# Editing a nanobody against UPF0235 protein DMG25_06160

The target is UPF0235 protein DMG25_06160 from Acidobacteriota, possibly a single domain of it: MARLPETSFHIDGNSVSFWVQVKPRSSRQGLELASPGELYLRIHAAPTEGQANEACVQFLARHLRLPQNSVSILAGSRSRRKLIRVTGRSARETVERLQTLVALGTEKESPESKAGRKRSRERGRLTTDN

The starting nanobody, numbered sequentially, is: QVQLQESGGGLVQAGGSLRVSCAASGRTSSIEATAWFRQAPGKEREFLAAMLREGITDYGDSVRGRFTISRDYAKNSVDLQLDGLRPEDTAVYYCAAALRLRDIENPNNFDYWGQGTQVTVSS

Predicted complex (target, then binder):
């Protein structure tokens, strides 16, 4: 089980809080487990405070399927290390979605994934990578 | 309707330790975060540490590893243990409380402030 330990998230009611190390100017956006208890949040945006902060909020809100105002930066607005709080309908559901994001972000391209790119996806160019 | 009172400041030699305490009274159940800041003459207010109601802690880079924030439930206070003190730690130390959580390292996001307690570290 390559799931993030539950102790990486601080739960209060429907809110889930966690630390991330932000990696700006990344070619791929994603949430990944760098080491036990340490999350990286990769974003396209430049490292300026406003752009990085907005990109973090937009990425998380989009992938957690929540409004942007459900995601806030509680600490580290001027730092790469940020404390994020997400308030959804259910802390359990939010944690599950975060763990799914981490699993996707830590996987390398698999042989099946490479081979499968030639199949039914050719219908359209629906997947421009994030 | 929150009042904050700092205590525990004083004079200490370099390398020494001091414990400052922030006692809260009034509508304390409304407090979402308590933080410590300091201000030396001629400098801007510097974030030191914060504690959220649920126990999450955050530290400024200059004091991480030397200062420890904790809650004293018996005294209903939020304390800051100051270890490995240096002359450059000399400042007035302020306690602050926020009723809403926003960037907790920004002093402008705090609604209530104590009067401050002086910490002086001699060489």
């Amino acid at each position: 089980m390559a799931r993030l330990p539950e102790t990486s998230f601080h739960i209060d009611g429907n809110s889930v809080s966690f630390w991330v190390q932000v990696k700006p100017r990344s070619s791929r956006q994603g949430l990944e487990l760098a080491s036990p208890g340490e999350l990286y949040l990769r974003i396209h945006a430049a490292p300026t405070e406003g752009q990085a902060n907005e990109a973090c909020v937009q990425f998380l809100a989009r992938h957690l399927r929540l409004p942007q105002n459900s995601v806030s930066i509680l600490a580290g607005s001027r730092s790469r290390r940020k404390l994020i709080r997400v308030t959804g309908r259910s802390a359990r559901e939010t944690v599950e979605r975060l763990q799914t994001l981490v699993a996707l972000g830590t996987e390398k391209e698999s042989p099946e994934s490479k081979a499968g790119r030639k199949r039914s996806r050719e219908r359209g160019r629906l997947t421009t990578d994030n | 309707q929150v009042q904050l009172q700092e205590s525990g400041g004083g004079l200490v030699q370099a390398g020494g330790s001091l414990r400052v305490s922030c006692a809260a009274s009034g509508r304390t159940s409304s407090i979402e975060a308590t933080a410590w800041f300091r201000q030396a003459p001629g400098k801007e207010r510097e974030f030191l540490a914060a504690m959220l109601r649920e126990g999450i802690t955050d530290y400024g880079d200059s004091v991480r590893g030397r200062f420890t924030i904790s809650r004293d439930y018996a005294k209903n206070s939020v304390d800051l243990q100051l270890d490995g003190l240096r002359p450059e730690d000399t400042a007035v130390y302020y306690c602050a409380a926020a009723l809403r959580l926003r960037d907790i390292e920004n002093p402008n996001n705090f609604d209530y402030w104590g009067q401050g307690t002086q910490v002086t570290v001699s060489s």

Every structure and outcome here is a prediction, with no measured affinity behind it.

## The CDR3 and CDR2 loops

What does L101P do in CDR3? The design ranks better, and the edit stays. Leucine rests against target L74, whereas proline only grazes L74 and R85. Elsewhere, binder E32 gains a salt bridge to target R85, binder E54 a hydrogen bond to target S17, and binder D103 a backbone hydrogen bond to target I73. Binder R64 also no longer sits near the like-charged target R81. Proline's rigid ring may help by shaping the loop.

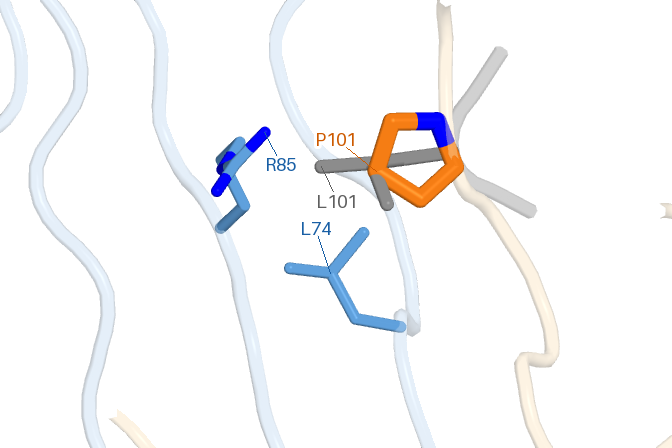
L101P beside target L74 and R85, with the old side chain gray, the new one orange and target residues blue. These views use one predicted model apiece and draw its polar contacts as dashes; some don't hold up in repeat predictions, and the text doesn't count them.

How does E54W+D103G, spanning CDR2 and CDR3, fare? It ranks far worse than the best design so far. Tryptophan hydrogen-bonds to target D12 but gives up glutamate's links to S17 and R85. Glycine loses the backbone hydrogen bonds to target I73 and L74 and the bond to S77, perhaps by loosening the loop. Either edit could be responsible.

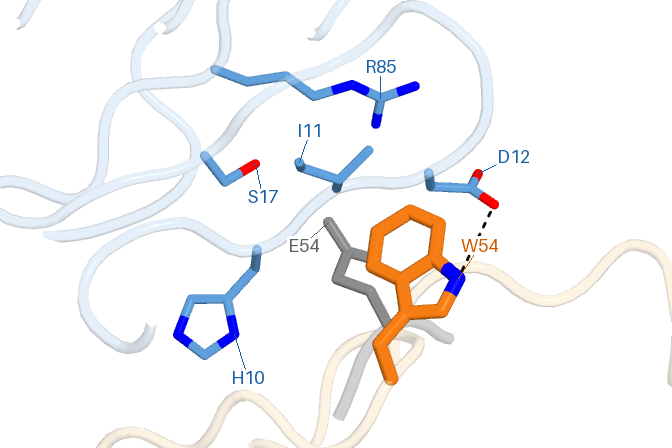
E54W among target H10, I11, D12, S17 and R85.

Does I56L, an exchange of isomers in CDR2, matter? This design ranks worse. Leucine still lies against target H10, W19 and L83, and adds S17, so lost contacts cannot explain the result. Isoleucine, which branches closer to the backbone, may fit these strands more comfortably.

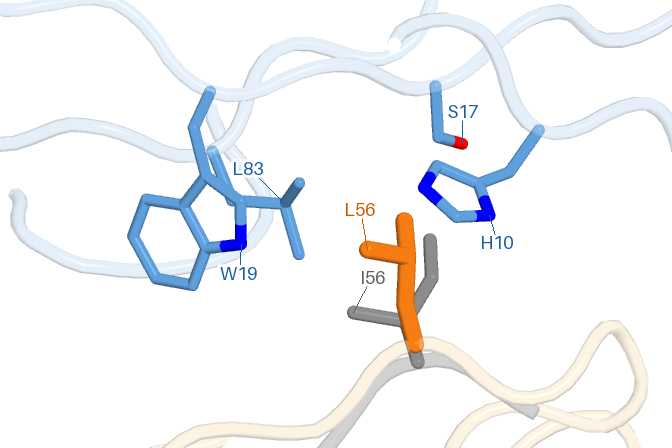
I56L with target H10, S17, W19 and L83.

What about D58H, further along CDR2? It ranks better and is carried forward. Aspartate touches target W19, while histidine reaches both W19 and A75. A largely neutral ring plausibly suits this nonpolar patch better than a charged carboxylate, which prefers water.

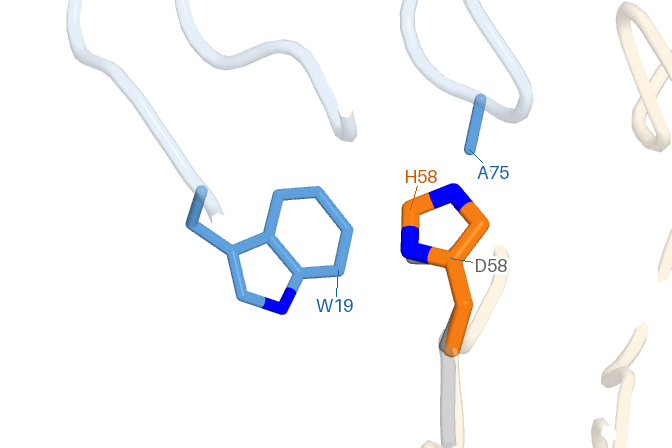
D58H beside target W19 and A75.

Back in CDR3, what comes of R102K? The ranking is about the same, and arginine stays. Both positively charged residues only brush target I73 and L74, so the interface changes little.

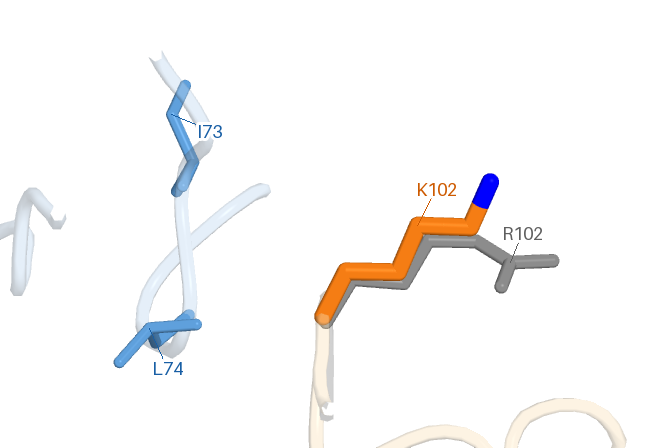
R102K near target I73 and L74.

## Around the target's I73–A75 strand

How does L52F+I104F compare? It ranks far worse. In CDR2, phenylalanine 52 settles against target L74 and L83, which leucine hardly reaches. In CDR3, residue 104 keeps its backbone bond to target L74, but its packing shifts from A75 to L74. Neighbouring binder D103 loses its own backbone bond to target L74 while gaining contact with S77. Added bulk may disturb the strand pairing, though this design cannot separate the edits.

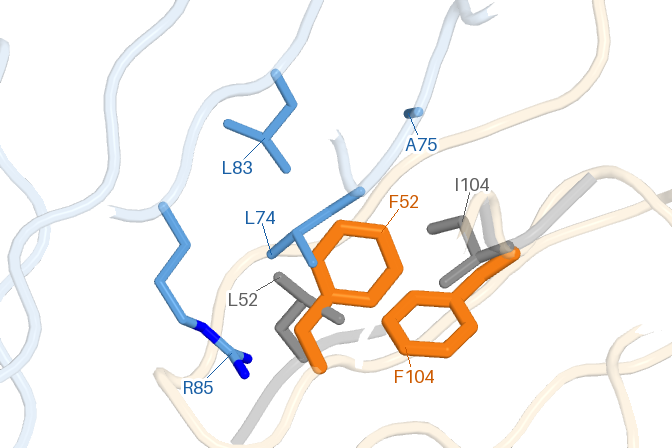
L52F+I104F with target L74, A75, L83 and R85.

And if the pair is L52F+D103Y? The design ranks better, and both edits are kept. Binder F52 again meets target L74 and L83. Tyrosine 103 preserves the backbone bonds to target I73 and L74, trading a hydrogen bond to S77 for packing against I73 and S77. Neither edit earns the credit alone, but since both pairs contain L52F, I104F becomes the likelier cause of the previous drop.

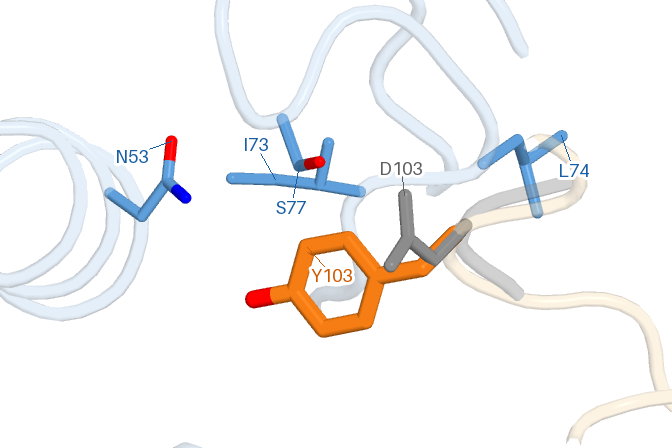
D103Y among target N53, I73, L74 and S77.

What happens when E105D shortens a CDR3 side chain by one carbon? The result ranks worse. Glutamate lies along target A75 and hydrogen-bonds to the backbone of G76 in the adjoining loop. Aspartate exchanges both contacts for a salt bridge with target R78. The charge is unchanged, so reach seems to matter.

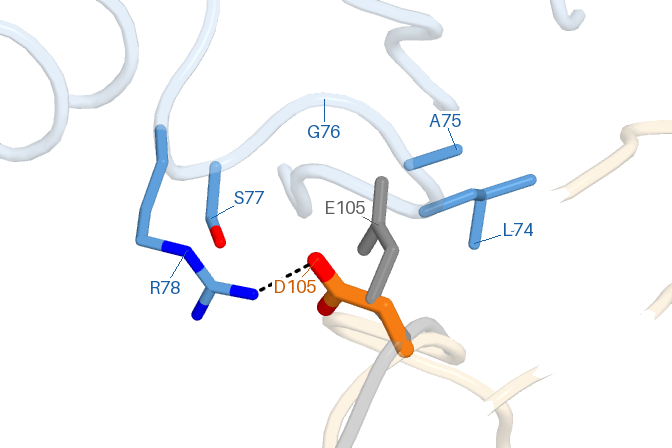
E105D beside target residues L74 through R78.

Where does F52L+H58D, restoring the original CDR2, land? It ranks worse, so both rings stay. Leucine retreats from target L74 and L83, aspartate misses target A75, and binder P101 loses the packing it has by now acquired against target L74. This agrees with the earlier benefit of D58H but leaves the separate worth of F52 unsettled.

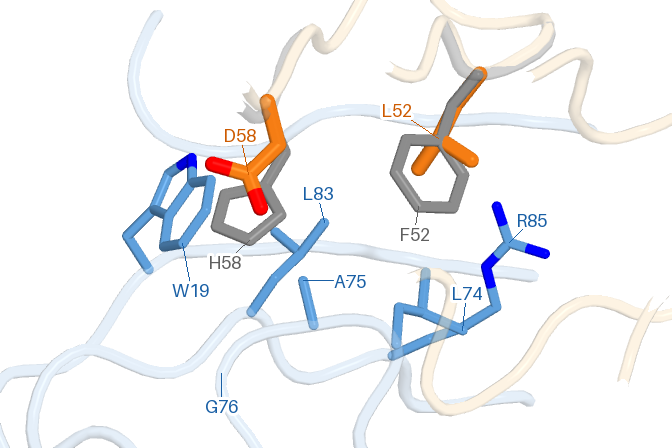
F52L+H58D with target W19, L74, A75, G76, L83 and R85.

## Facing target D12, W19 and R85

Does removing a CDR1 charge with E32Q change anything? The design ranks about level, and glutamate remains. Glutamine replaces the salt bridge to target R85 with a hydrogen bond, but also removes a negative charge near target D12. The lost attraction and the relieved repulsion may cancel.

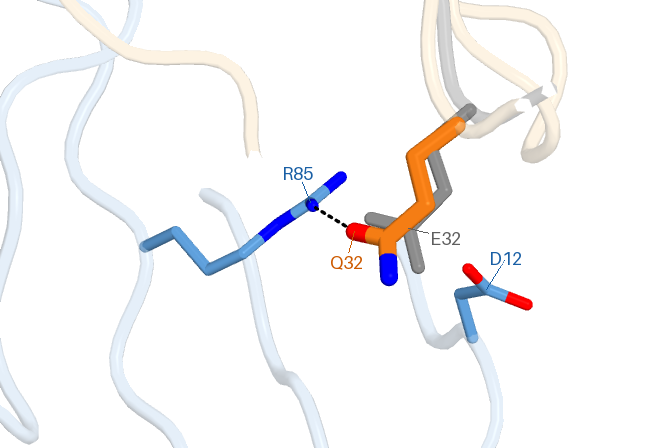
E32Q near target D12 and R85.

What does T57I bring to CDR2? The ranking hardly moves, and the edit is dropped. Threonine and isoleucine both merely skim target W19, so the extra hydrophobic surface apparently finds little to cover.

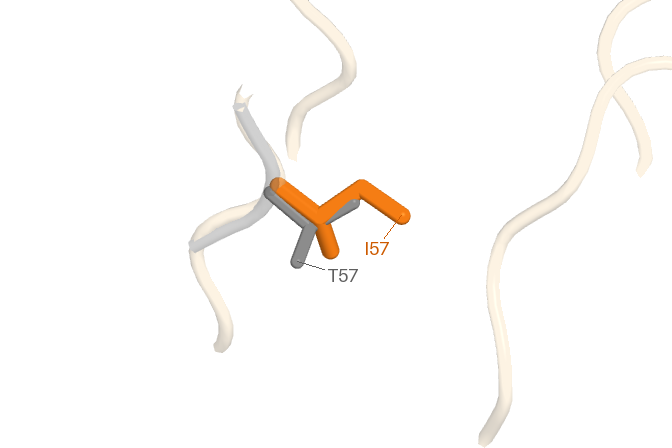
T57I, with no target residue close enough to draw.

How about I56T+I104R, replacing an isoleucine in each of CDR2 and CDR3? This ranks far worse, and the nanobody cannot be placed reliably on the target. The isoleucines cover target H10 and L83 from position 56, and A75 from position 104. A smaller polar residue and a long charged one could each spoil that packing, but their contacts and shares of the blame are unknown.

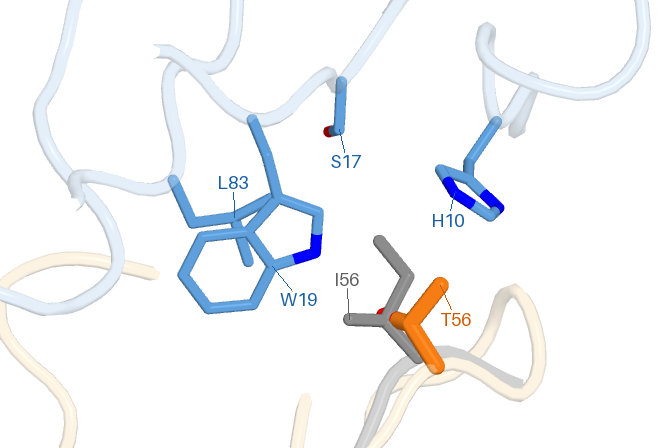
I56T laid onto the earlier design's pose, near target H10, S17, W19 and L83.

## Target L74 and the nearby loop

What follows from Y103H in CDR3? It ranks about even with the best design so far, so tyrosine stays. Histidine retains the backbone bonds to target I73 and L74 and the packing against I73 and S77. Its added hydrogen bond to S77 brings no evident advantage.

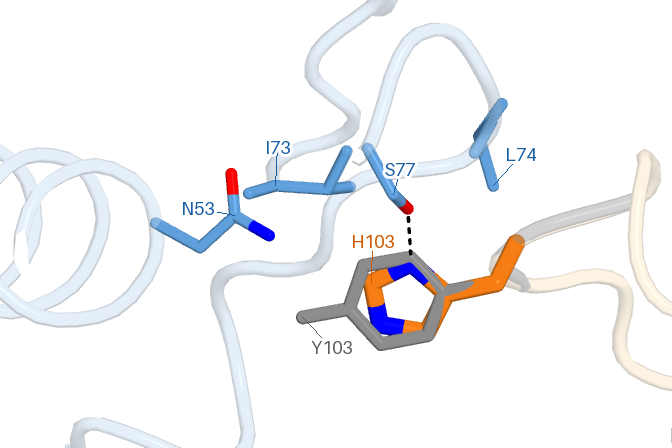
Y103H with target N53, I73, L74 and S77.

How much does one hydroxyl matter, added to CDR2 by F52Y? The design ranks far worse. Tyrosine still presses against target L74 and L83 and even hydrogen-bonds to the L74 backbone, so the contacts do not explain the fall. Stripping water from the hydroxyl and fitting it near two leucines may cost more than the bond repays.

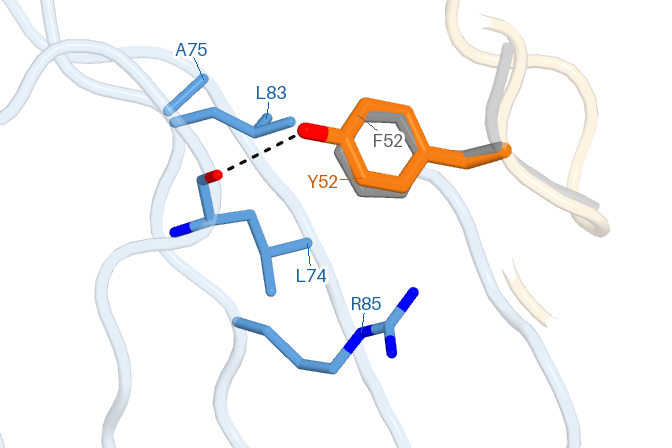
F52Y among target L74, A75, L83 and R85.

And taking a hydroxyl away in CDR3, with Y103F? The ranking is essentially unchanged, and tyrosine is kept. Phenylalanine makes the same backbone bonds and lies against target I73 and S77 too, suggesting that the hydroxyl is dispensable here.

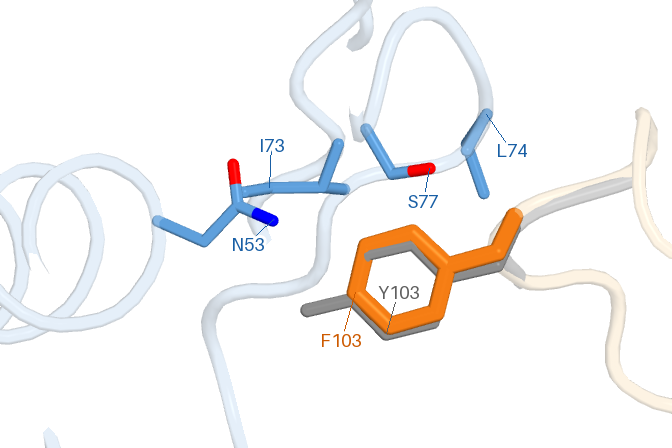
Y103F beside target N53, I73, L74 and S77.

What if E105I puts a hydrocarbon side chain in CDR3? It ranks far worse, and no dependable binding arrangement emerges. Isoleucine's side chain cannot form a hydrogen bond, so the link to target G76 is probably at risk. Together with E105D, this suggests that the position needs both length and a polar tip.

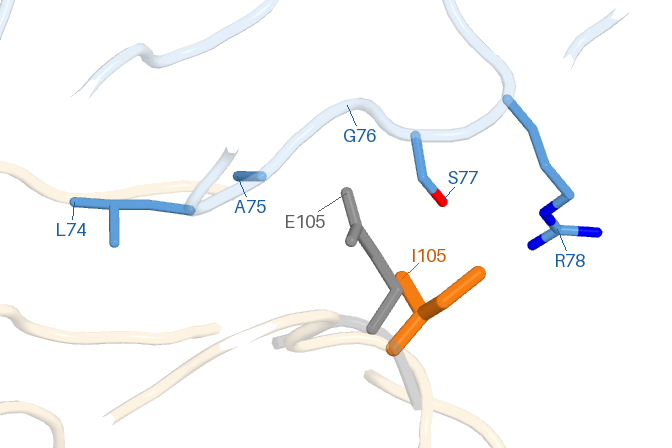
E105I laid onto the earlier design's pose, beside target residues L74 through R78.

## The whole interface

The best design overall carries L52F+D58H+L101P+D103Y. It ranks far better than the start, and its interface is predicted with confidence.

Its sequence is: QVQLQESGGGLVQAGGSLRVSCAASGRTSSIEATAWFRQAPGKEREFLAAMFREGITHYGDSVRGRFTISRDYAKNSVDLQLDGLRPEDTAVYYCAAALRPRYIENPNNFDYWGQGTQVTVSS

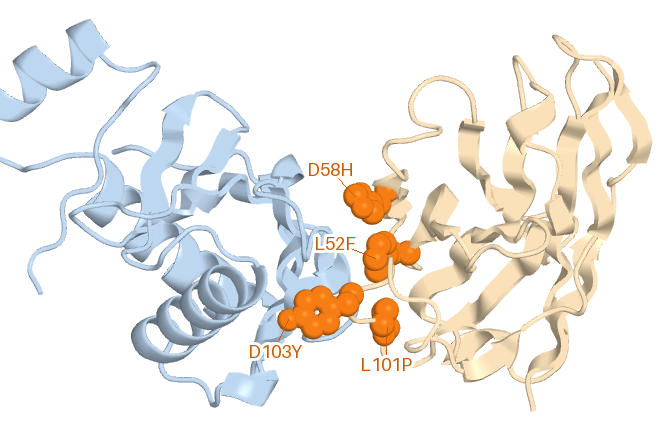
The final complex, with the target pale blue, the binder pale orange and side chains that differ from the start as orange spheres.

The predictions favor a CDR3 whose residues 103 and 104 pair, backbone to backbone, with target I73 and L74. They prefer proline at 101 and accept tyrosine, phenylalanine or histidine at 103. Binder I104 and E105 cover target A75, with the glutamate long enough to reach G76.

In CDR2, they favor phenylalanine at 52 against target L74 and L83, isoleucine at 56 against H10 and L83, and histidine at 58 against W19 and A75. Salt bridges complete the interface, from binder R53 to target D12 and from binder E32 and E54 to target R85. Binder positions 32, 57 and 102 tolerate the substitutions tried.

The predictions discourage a hydroxyl on the ring at 52, leucine at 56, and a shorter or nonpolar residue at 105. Larger residues at 104, tryptophan at 54, threonine at 56 and glycine at 103 are also suspect, though each appears only alongside another edit.